Mutating an antibody Fv against a DUF4936 protein

The target is a DUF4936 domain-containing protein from Burkholderiales: MARRLYVYYRVPQALLAATVAAVRQVQTALAAAHPGLQTELLRRPELRDGEVTLMETYAGPLSEAVFAAITQATSALPQPRHSEWFQPLE

The starting Fv, with each chain numbered sequentially, is: VH: EVKLQQSGAELARPGTSVKLSCKASGYTFTLYNMQWIKQRPGQGLEWIGAVVPFIGGTRFSQKFKGKATLTADKSSSTAYMQLSSLSSEDSAVYFCARLFVTAGGGFHQAFDYWGQGTSVTVSA VL: DIVMTQSQKFMSTSIGDRVSITCKASQNVDNYVAWYQQKPGQSPKLLIYSASKRYTGVPDRFIGSESGTDFTLTISNMQSEDLADYFCQQSYGSPWAFGAGTKLELK

Modelled complex:
């Protein structure tokens, strides 16, 4: 229930603005459709091989249905996508 | 009940275009991506690409970039594929199929509902 | 690109037999493999996903298994309605790819 999904990938600087806009559109739509879903879009401060590393974050009640919705909605965003699951330490 | 209803057979001349449709019912159209698959007679299946109705995005196999254009109309719950610059190699049955995504530790994806197929015949 | 190879295009079998259809991936695809059945003039039907899980409504005689990059669909008690083409498909990497298919025939 309190799981967090982190998805990251690199983007050429020339494509950064368009990619950020696309991710924000998807995250806004997902947050509107799924009460309690928290989303963020982060970047690494430094470049890696001349590219920007972006990280999408998803937190909240990540049910099977919400996870499937995230997967469906984000499939047109940059590939390959690296994903990791975390739980808060309590 | 989930149903994907595809448009009727197409008979086309080389160099022209056709636009195929796939009307979805029995589920919320914007929650599932729609795939397009090519099958030539007596041959295997080729993945063409997908449309993401939720946001209007697309993905393509590199082989089909420039050949296929994928769109979706949310208001009619219908996905479309246009095939351009038709040649005899485009003669095939074309399927739409819904993306099934499993939970449980990975992005397992398969095609759980398929349309009945649309035959496209390109002849002079 | 990842290639899925079904080396047997045709397999002869009899009603009641145990038959195994194989599919080999050109690289590691984890368990991101599905199997489809297609009868003449029909669209494919999903049988197996995640290499070994039966989709809803699929009879227990359909068994998916994996060993490394080798994937197998086994039909444990072949029925007349199981005469069809069978395709494997990987969803590990883009572009998604199908095997060329294996057609089951009666002896």
């Amino acid at each position: 229930m309190a799981r967090r999904l982190y998805v990251y990938y690199r983007v050429p600087q020339a494509l950064l603005a368009a990619t950020v806009a696309a991710v924000r559109q998807v995250q806004t739509a997902l947050a509107a459709a799924h009460p309690g879903l928290q989303t963020e879009l982060l970047r690494r401060p430094e470049l890696r091989d001349g590219e920007v590393t972006l990280m999408e974050t998803y937190a909240g009640p990540l049910s099977e249905a919400v996870f499937a919705a995230i997967t469906q909605a984000t499939s047109a965003l940059p590939q390959p996508r690296h994903s990791e699951w975390f739980q808060p330490l309590e | 009940e989930v149903k994907l209803q595809q448009s009727g057979a197409e008979l086309a001349r080389p160099g022209t275009s056709v636009k195929l449709s796939c009307k979805a019912s029995g589920y919320t159209f914007t929650l599932y991506n729609m795939q397009w698959i090519k099958q030539r007679p007596g041959q295997g299946l080729e993945w063409i690409g997908a449309v993401v109705p939720f946001i209007g995005g697309t993905r393509f196999s590199q082989k089909f970039k420039g050949k296929a254009t994928l769109t979706a109309d949310k208001s009619s719950s219908t996905a479309y594929m246009q095939l351009s610059s038709l040649s005899s190699e485009d003669s095939a049955v074309y399927f739409c199929a819904r993306l099934f995504v499993t939970a449980g530790g990975g992005f397992h994806q398969a095609f759980d509902y398929w349309g009945q197929g649309t035959s496209v015949t390109v002849s002079a | 690109d990842i290639v899925m190879t079904q080396s047997q295009k045709f397999m002869s079998t009899s009603i009641g037999d145990r038959v195994s259809i194989t599919c080999k991936a050109s690289q590691n695809v984890d368990n991101y493999v599905a199997w489809y059945q297609q009868k003449p003039g029909q669209s494919p039907k999903l049988l197996i996903y995640s290499a070994s899980k039966r989709y809803t409504g699929v009879p227990d005689r359909f068994i998916g298994s994996e060993s490394g990059t080798d994937f197998t669909l086994t039909i444990s008690n072949m029925q007349s309605e199981d005469l069809a083409d069978y395709f494997c498909q990987q969803s590990y990497g883009s572009p998604w790819a199908f095997g060329a298919g294996t057609k089951l025939e009666l002896k």

All structures and binding effects here are model predictions, and experiments might show something different.

VH N33, in CDR-H1, rests against target Q72 and hydrogen-bonds to it and to target S75, where a helix runs into a loop. What happens when VH N33Q lengthens this side chain by one carbon?

Result: The mutation is predicted to be highly damaging, and the starting design remains the parent sequence. The variant has no reliable placement on the target. Since the amide is preserved, the likely problem is reach: glutamine may overshoot the partners that asparagine meets.

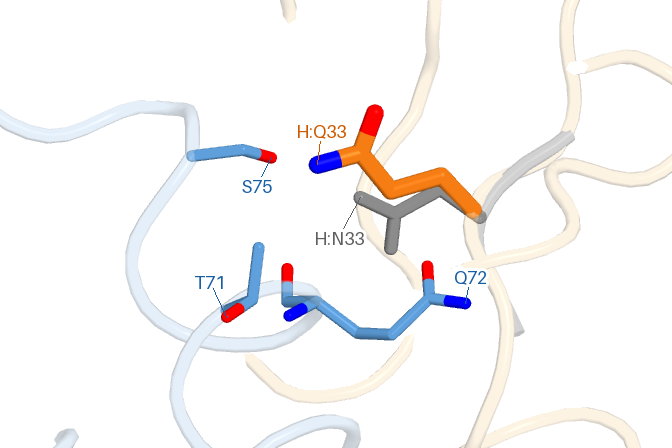
VH N33Q is laid onto the parent's pose near target T71, Q72 and S75, with the old side chain gray, the new one orange and target residues blue. These views use one predicted model apiece and draw its polar contacts as dashes; the text follows the consensus of the predictions, so the two can differ.

VH I55 in CDR-H2 touches target V26. In CDR-H3, VH V101 lies against target A68, T71 and Q72, and VH F107 against target F67, T71 and S83. How do VH I55M, V101L and F107T fare together?

Result: The calculation strongly disfavors this variant and finds no convincing complex. Losing the aromatic ring may leave a gap, or leucine may crowd the helix, but the three effects cannot be separated.

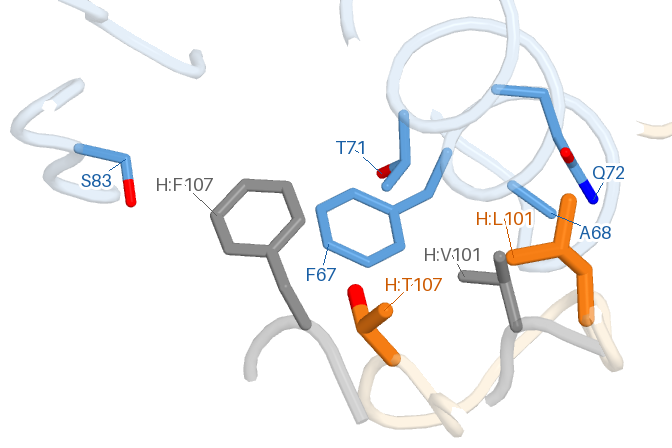
VH F107T and V101L are laid onto the parent's pose near target F67, A68, T71, Q72 and S83.

VH V52, in CDR-H2, contacts target A73, next to the Q72 and S75 that VH N33 holds. What if both side chains shrink, through VH N33A and V52S?

Result: The pair is computed to be very unfavorable, with no dependable pose. Alanine has no side-chain hydrogen bond to offer, and serine puts a hydroxyl where the target presents a methyl group. Either could be responsible.

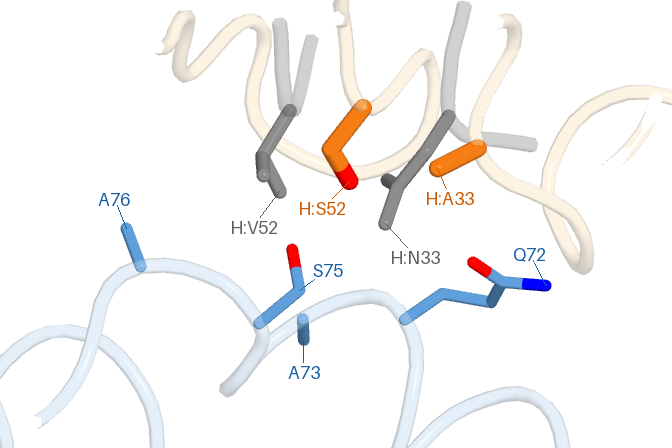
VH N33A and V52S appear with target Q72, A73, S75 and A76.

VH N33D puts a charge on the residue that bonds to target Q72 and S75, while VH F107Y adds a hydroxyl to the ring lying on target F67, T71 and S83. How does the interface respond?

Result: These mutations are predicted to be severely damaging, and the binding geometry becomes uncertain. Aspartate lacks asparagine's hydrogen-bond donor, and the tyrosine hydroxyl may be costly to bury, though neither is tested alone.

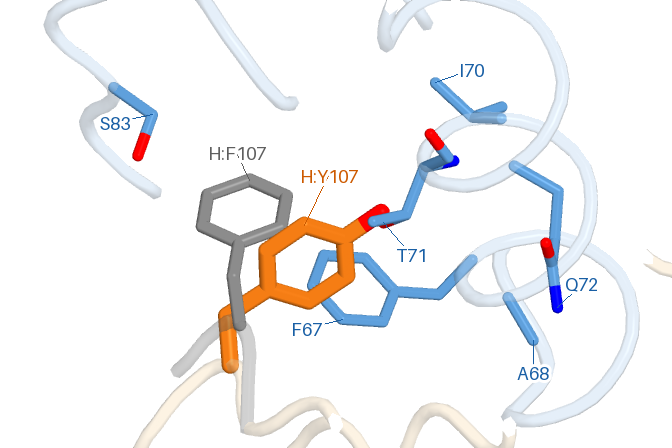
VH F107Y is laid onto the parent's pose among target F67, A68, I70, T71, Q72 and S83.

Suppose VH I55R brings a long, charged side chain to the contact with target V26, and VH F107L replaces the ring beside target F67, T71 and S83 with an aliphatic group. What follows?

Result: The variant is heavily disfavored by the calculation, which cannot place it with confidence. Arginine may suit the nonpolar valine poorly, or leucine may fail to span from helix to strand as phenylalanine does.

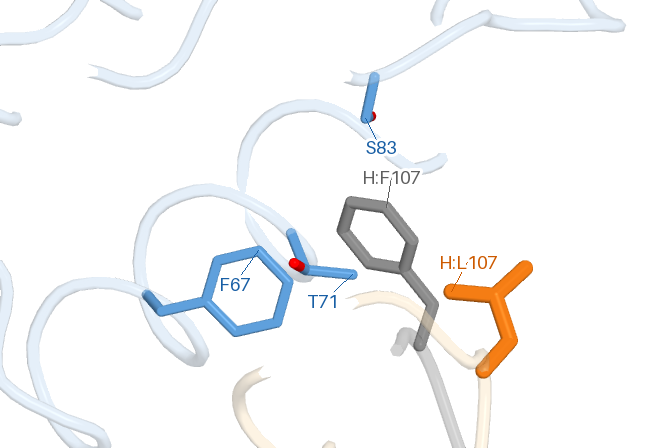
VH F107L is shown with target F67, T71 and S83.

VH V52 and I55 meet target A73 and V26, respectively, on two different helices. What comes of enlarging the first with VH V52L and making the second smaller and more polar with VH I55T?

Result: This combination is computed to be far less favorable than the parent sequence, which is still the starting design. No trustworthy pose emerges. One possibility is that leucine is too large for the space against target A73.

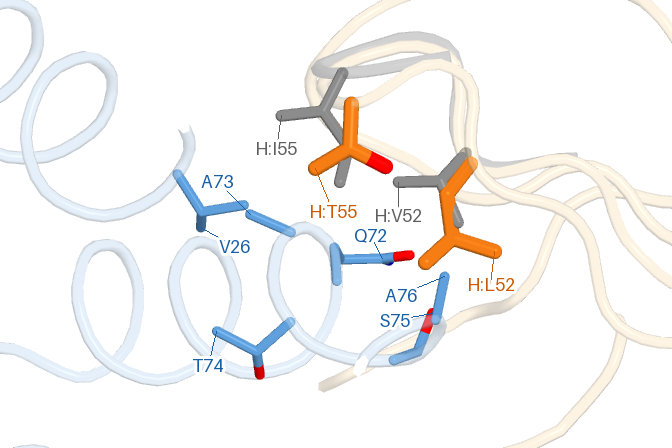
VH V52L and I55T are laid onto the parent's pose near target V26 and Q72 through A76.

VH N33S, on its own, exchanges the amide that bonds to target Q72 and S75 for a short hydroxyl side chain. Which way does the prediction move?

Result: The mutation is predicted to be advantageous and enters the parent sequence. Serine keeps the bond from its own backbone to target Q72 and a hydrogen bond to S75. The position's other contacts with Q72 disappear, as does the contact of VH F107 with target F67, so contacts alone do not explain the gain. Perhaps a smaller polar group reaches S75 with less strain.

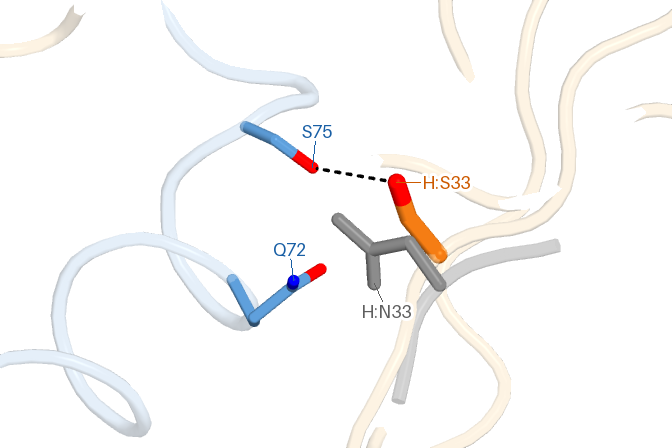
VH N33S sits beside target Q72 and S75.

In CDR-H1, VH Y32 leans on target Q72 and VH L31 just grazes it, while VH T58 in CDR-H2 brushes target A76. What do VH L31T, Y32E and T58E do to the new parent sequence?

Result: The calculation disfavors them by a wide margin and yields no reliable complex. Removing the tyrosine ring may deprive target Q72 of support, and the added glutamates may be costly to strip of water, but no single mutation can be blamed.

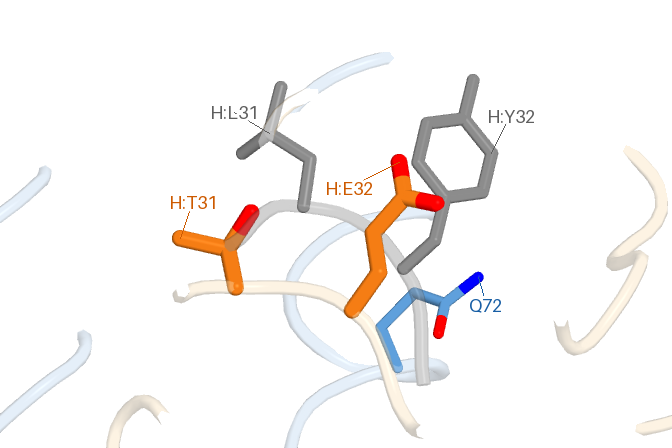
VH Y32E and L31T are drawn with target Q72.

VH S33 bonds to target Q72 and S75, VH V52 touches target A73, and VL Y92 in CDR-L3 rests on target P80. How does a variant with VH S33A, VH V52N and VL Y92F compare?

Result: It is predicted to be very damaging, with its position on the target unresolved. As with the earlier alanine variant, VH 33 loses its polar group while VH 52 gains one. That pattern is a plausible cause, though it does not tell us which site matters more.

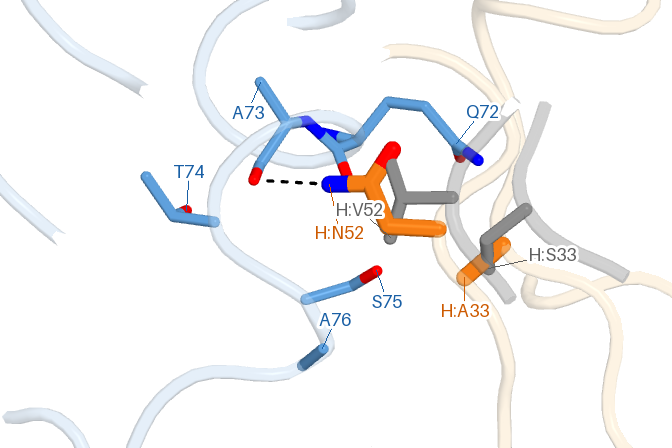
VH V52N and S33A appear alongside target Q72 through A76.

Now pair VH I55T, at the contact with target V26, with VL Y92F, which takes the hydroxyl off the ring against target P80. What should we expect?

Result: Both are predicted to be tolerated in this pairing, with essentially no change, and neither is carried forward. Threonine still touches target V26, and its backbone gains a hydrogen bond to target Q25. Phenylalanine stays on P80, so the hydroxyl seems dispensable. By inference, VH V52L is the likelier source of the damage in its earlier pairing with I55T.

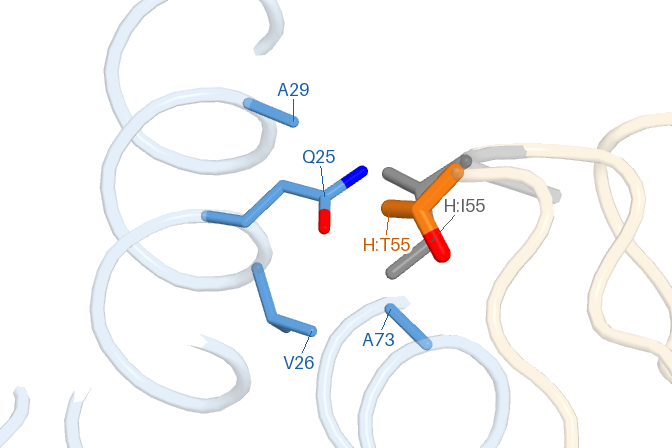
VH I55T is shown with target Q25, V26, A29 and A73.

VH R59, in CDR-H2, now hydrogen-bonds to the backbone of target S75 and lies against A76. VH T58 skims target A76, and VH T102 in CDR-H3 skims target F67. What is the effect of the more hydrophobic set VH T58V, R59Y and T102M?

Result: The set is computed to be strongly unfavorable and gives no credible pose. Arginine has the most substantial contacts to lose, and a rigid tyrosine may be unable to reach the loop backbone, although the other mutations could contribute.

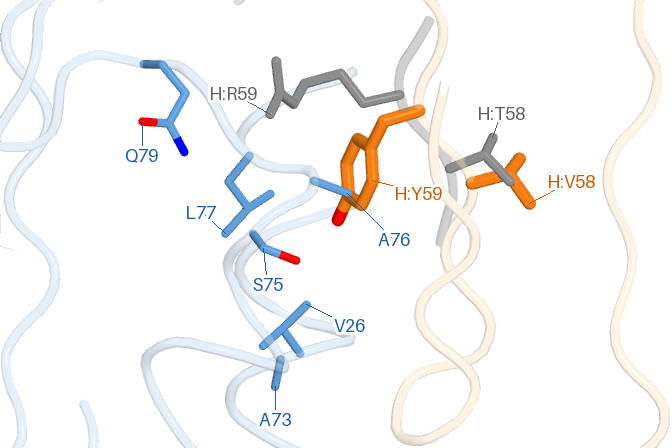
VH R59Y and T58V are laid onto the parent's pose near target V26, A73, S75, A76, L77 and Q79.

VH L31Y and I55F place aromatic rings at the faint contact with target Q72 and the contact with target V26, while VH R59G removes the side chain that meets target S75 and A76. How does this trade work out?

Result: The calculation sharply disfavors it, leaving the arrangement of the complex in doubt. Glycine cannot replace arginine's hydrogen bond, and the rings may be too bulky; the share of each is unknown.

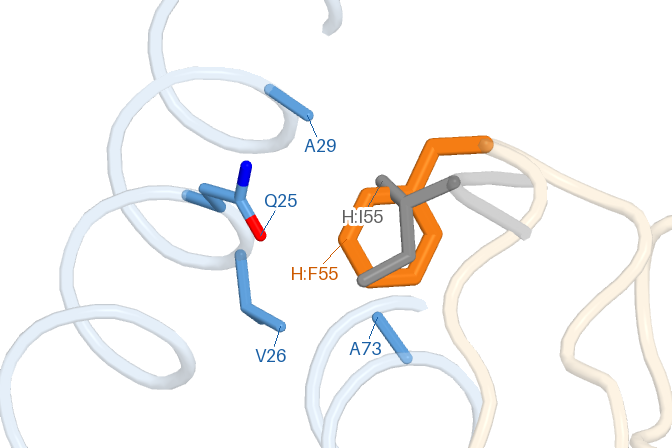
VH I55F is drawn among target Q25, V26, A29 and A73.

VH R59K keeps the positive charge beside target S75 and A76 but carries it on a smaller group. VL S94D puts a carboxylate on a CDR-L3 residue that only just reaches target Q79. What do they do together?

Result: They are predicted to be highly advantageous, and both join the parent sequence. Lysine bonds to the backbone of target S75 and L77 and to Q79, while staying against A76. Aspartate lies against target Q79 and bonds to its backbone, and VL W96 and the backbone of VL S91 also gain bonds to Q79. The two chains seem to grip the loop's exposed polar groups jointly, so the credit belongs to the pair.

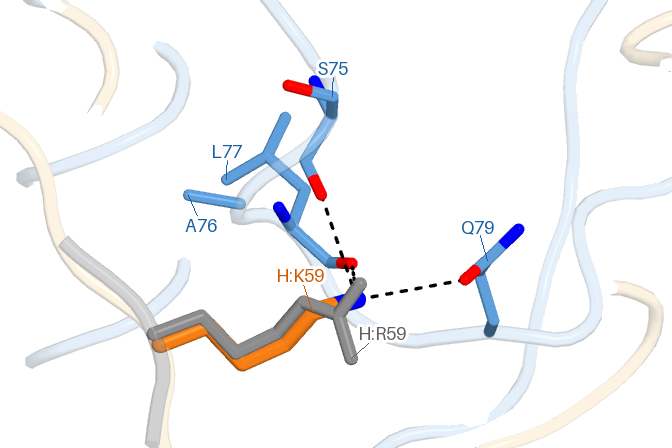
VH R59K appears with target S75, A76, L77 and Q79.

VH G106, in CDR-H3, makes only glancing contact with target F67 and T71. What happens when VH G106L gives it a hydrophobic side chain?

Result: The mutation is computed to be about neutral, and the parent sequence keeps its glycine. Leucine settles against target L5 and T71, but neighboring VH F107 loses contact with target T71 and S83. The gain and the loss probably cancel.

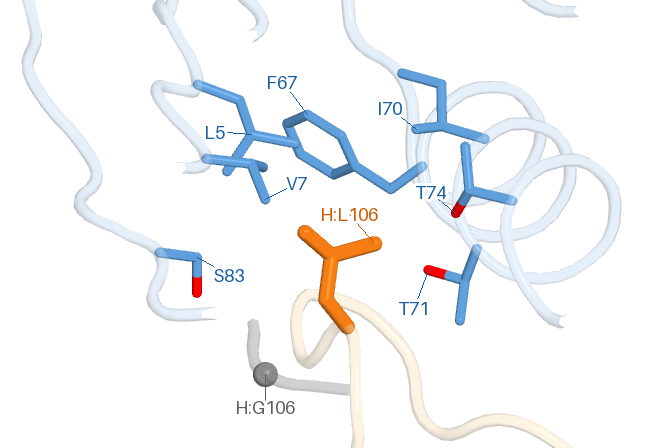
VH G106L is shown among target L5, V7, F67, I70, T71, T74 and S83.

VH I55 now touches target Q25 and V26. In CDR-H3, VH G104 lightly brushes target E64 and F67, as VH G106 does target F67 and T71. What if VH G106L comes with VH I55V and G104D?

Result: This variant is favored by the calculation and becomes the parent sequence. Valine keeps both contacts and bonds through its backbone to target Q25. Aspartate finds no lasting partner and leucine merely grazes target F67, yet the backbone of VH G105 between them gains a bond to target W85. Meanwhile, VH K59 and VL S91 lose their bonds to target Q79. A reshaped CDR-H3, a closer fit at VH 55, or both may explain the benefit.

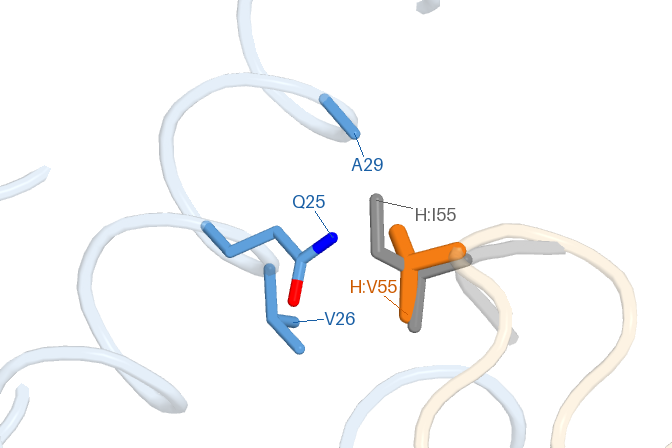
VH I55V sits beside target Q25, V26 and A29.

That variant is the best overall, computed to be far more favorable than the start and modelled with a confident interface. It carries VH N33S, I55V, R59K, G104D and G106L, with VL S94D: VH: EVKLQQSGAELARPGTSVKLSCKASGYTFTLYSMQWIKQRPGQGLEWIGAVVPFVGGTKFSQKFKGKATLTADKSSSTAYMQLSSLSSEDSAVYFCARLFVTADGLFHQAFDYWGQGTSVTVSA VL: DIVMTQSQKFMSTSIGDRVSITCKASQNVDNYVAWYQQKPGQSPKLLIYSASKRYTGVPDRFIGSESGTDFTLTISNMQSEDLADYFCQQSYGDPWAFGAGTKLELK

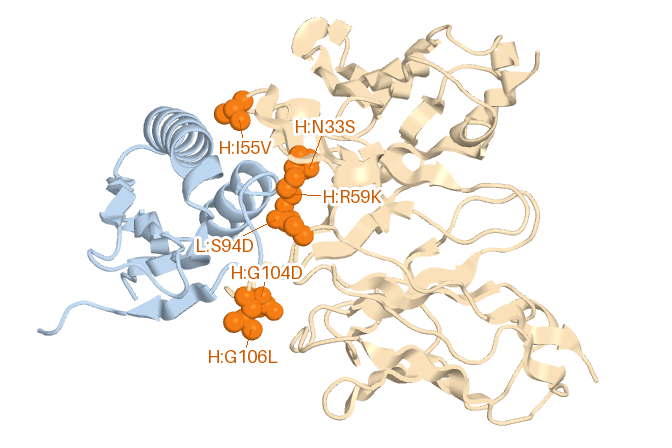
The whole final complex shows the target in pale blue and the binder in pale orange, with side chains that differ from the start as orange spheres.

What, then, does this target want from a binder? Around target Q72 and S75, the predictions favor a small, neutral hydrogen-bonding residue at VH 33, preferably serine, with VH Y32, L99 and V101 enclosing Q72. Nearby they favor close nonpolar packing: VH V52 on target A73, VH F54 across target A29, L30, A33 and A73, and a compact, beta-branched residue at VH 55 on target V26. VH F107 bridges target F67 and T71 to the strand residues L5, V7 and S83, while the backbone of VH G105 reaches target W85.

Along the target loop from S75 to P80, the predictions favor lysine at VH 59 together with aspartate at VL 94, supported by VL W96 on target Q79 and an aromatic ring at VL 92 on target P80.

The clearest thing they advise against is glutamine at VH 33. With less certainty, because these mutations appear only in combinations, they also disfavor alanine or aspartate there, long or aromatic side chains at VH 55, loss of the positive charge at VH 59, and replacement of VH Y32, V52 or F107.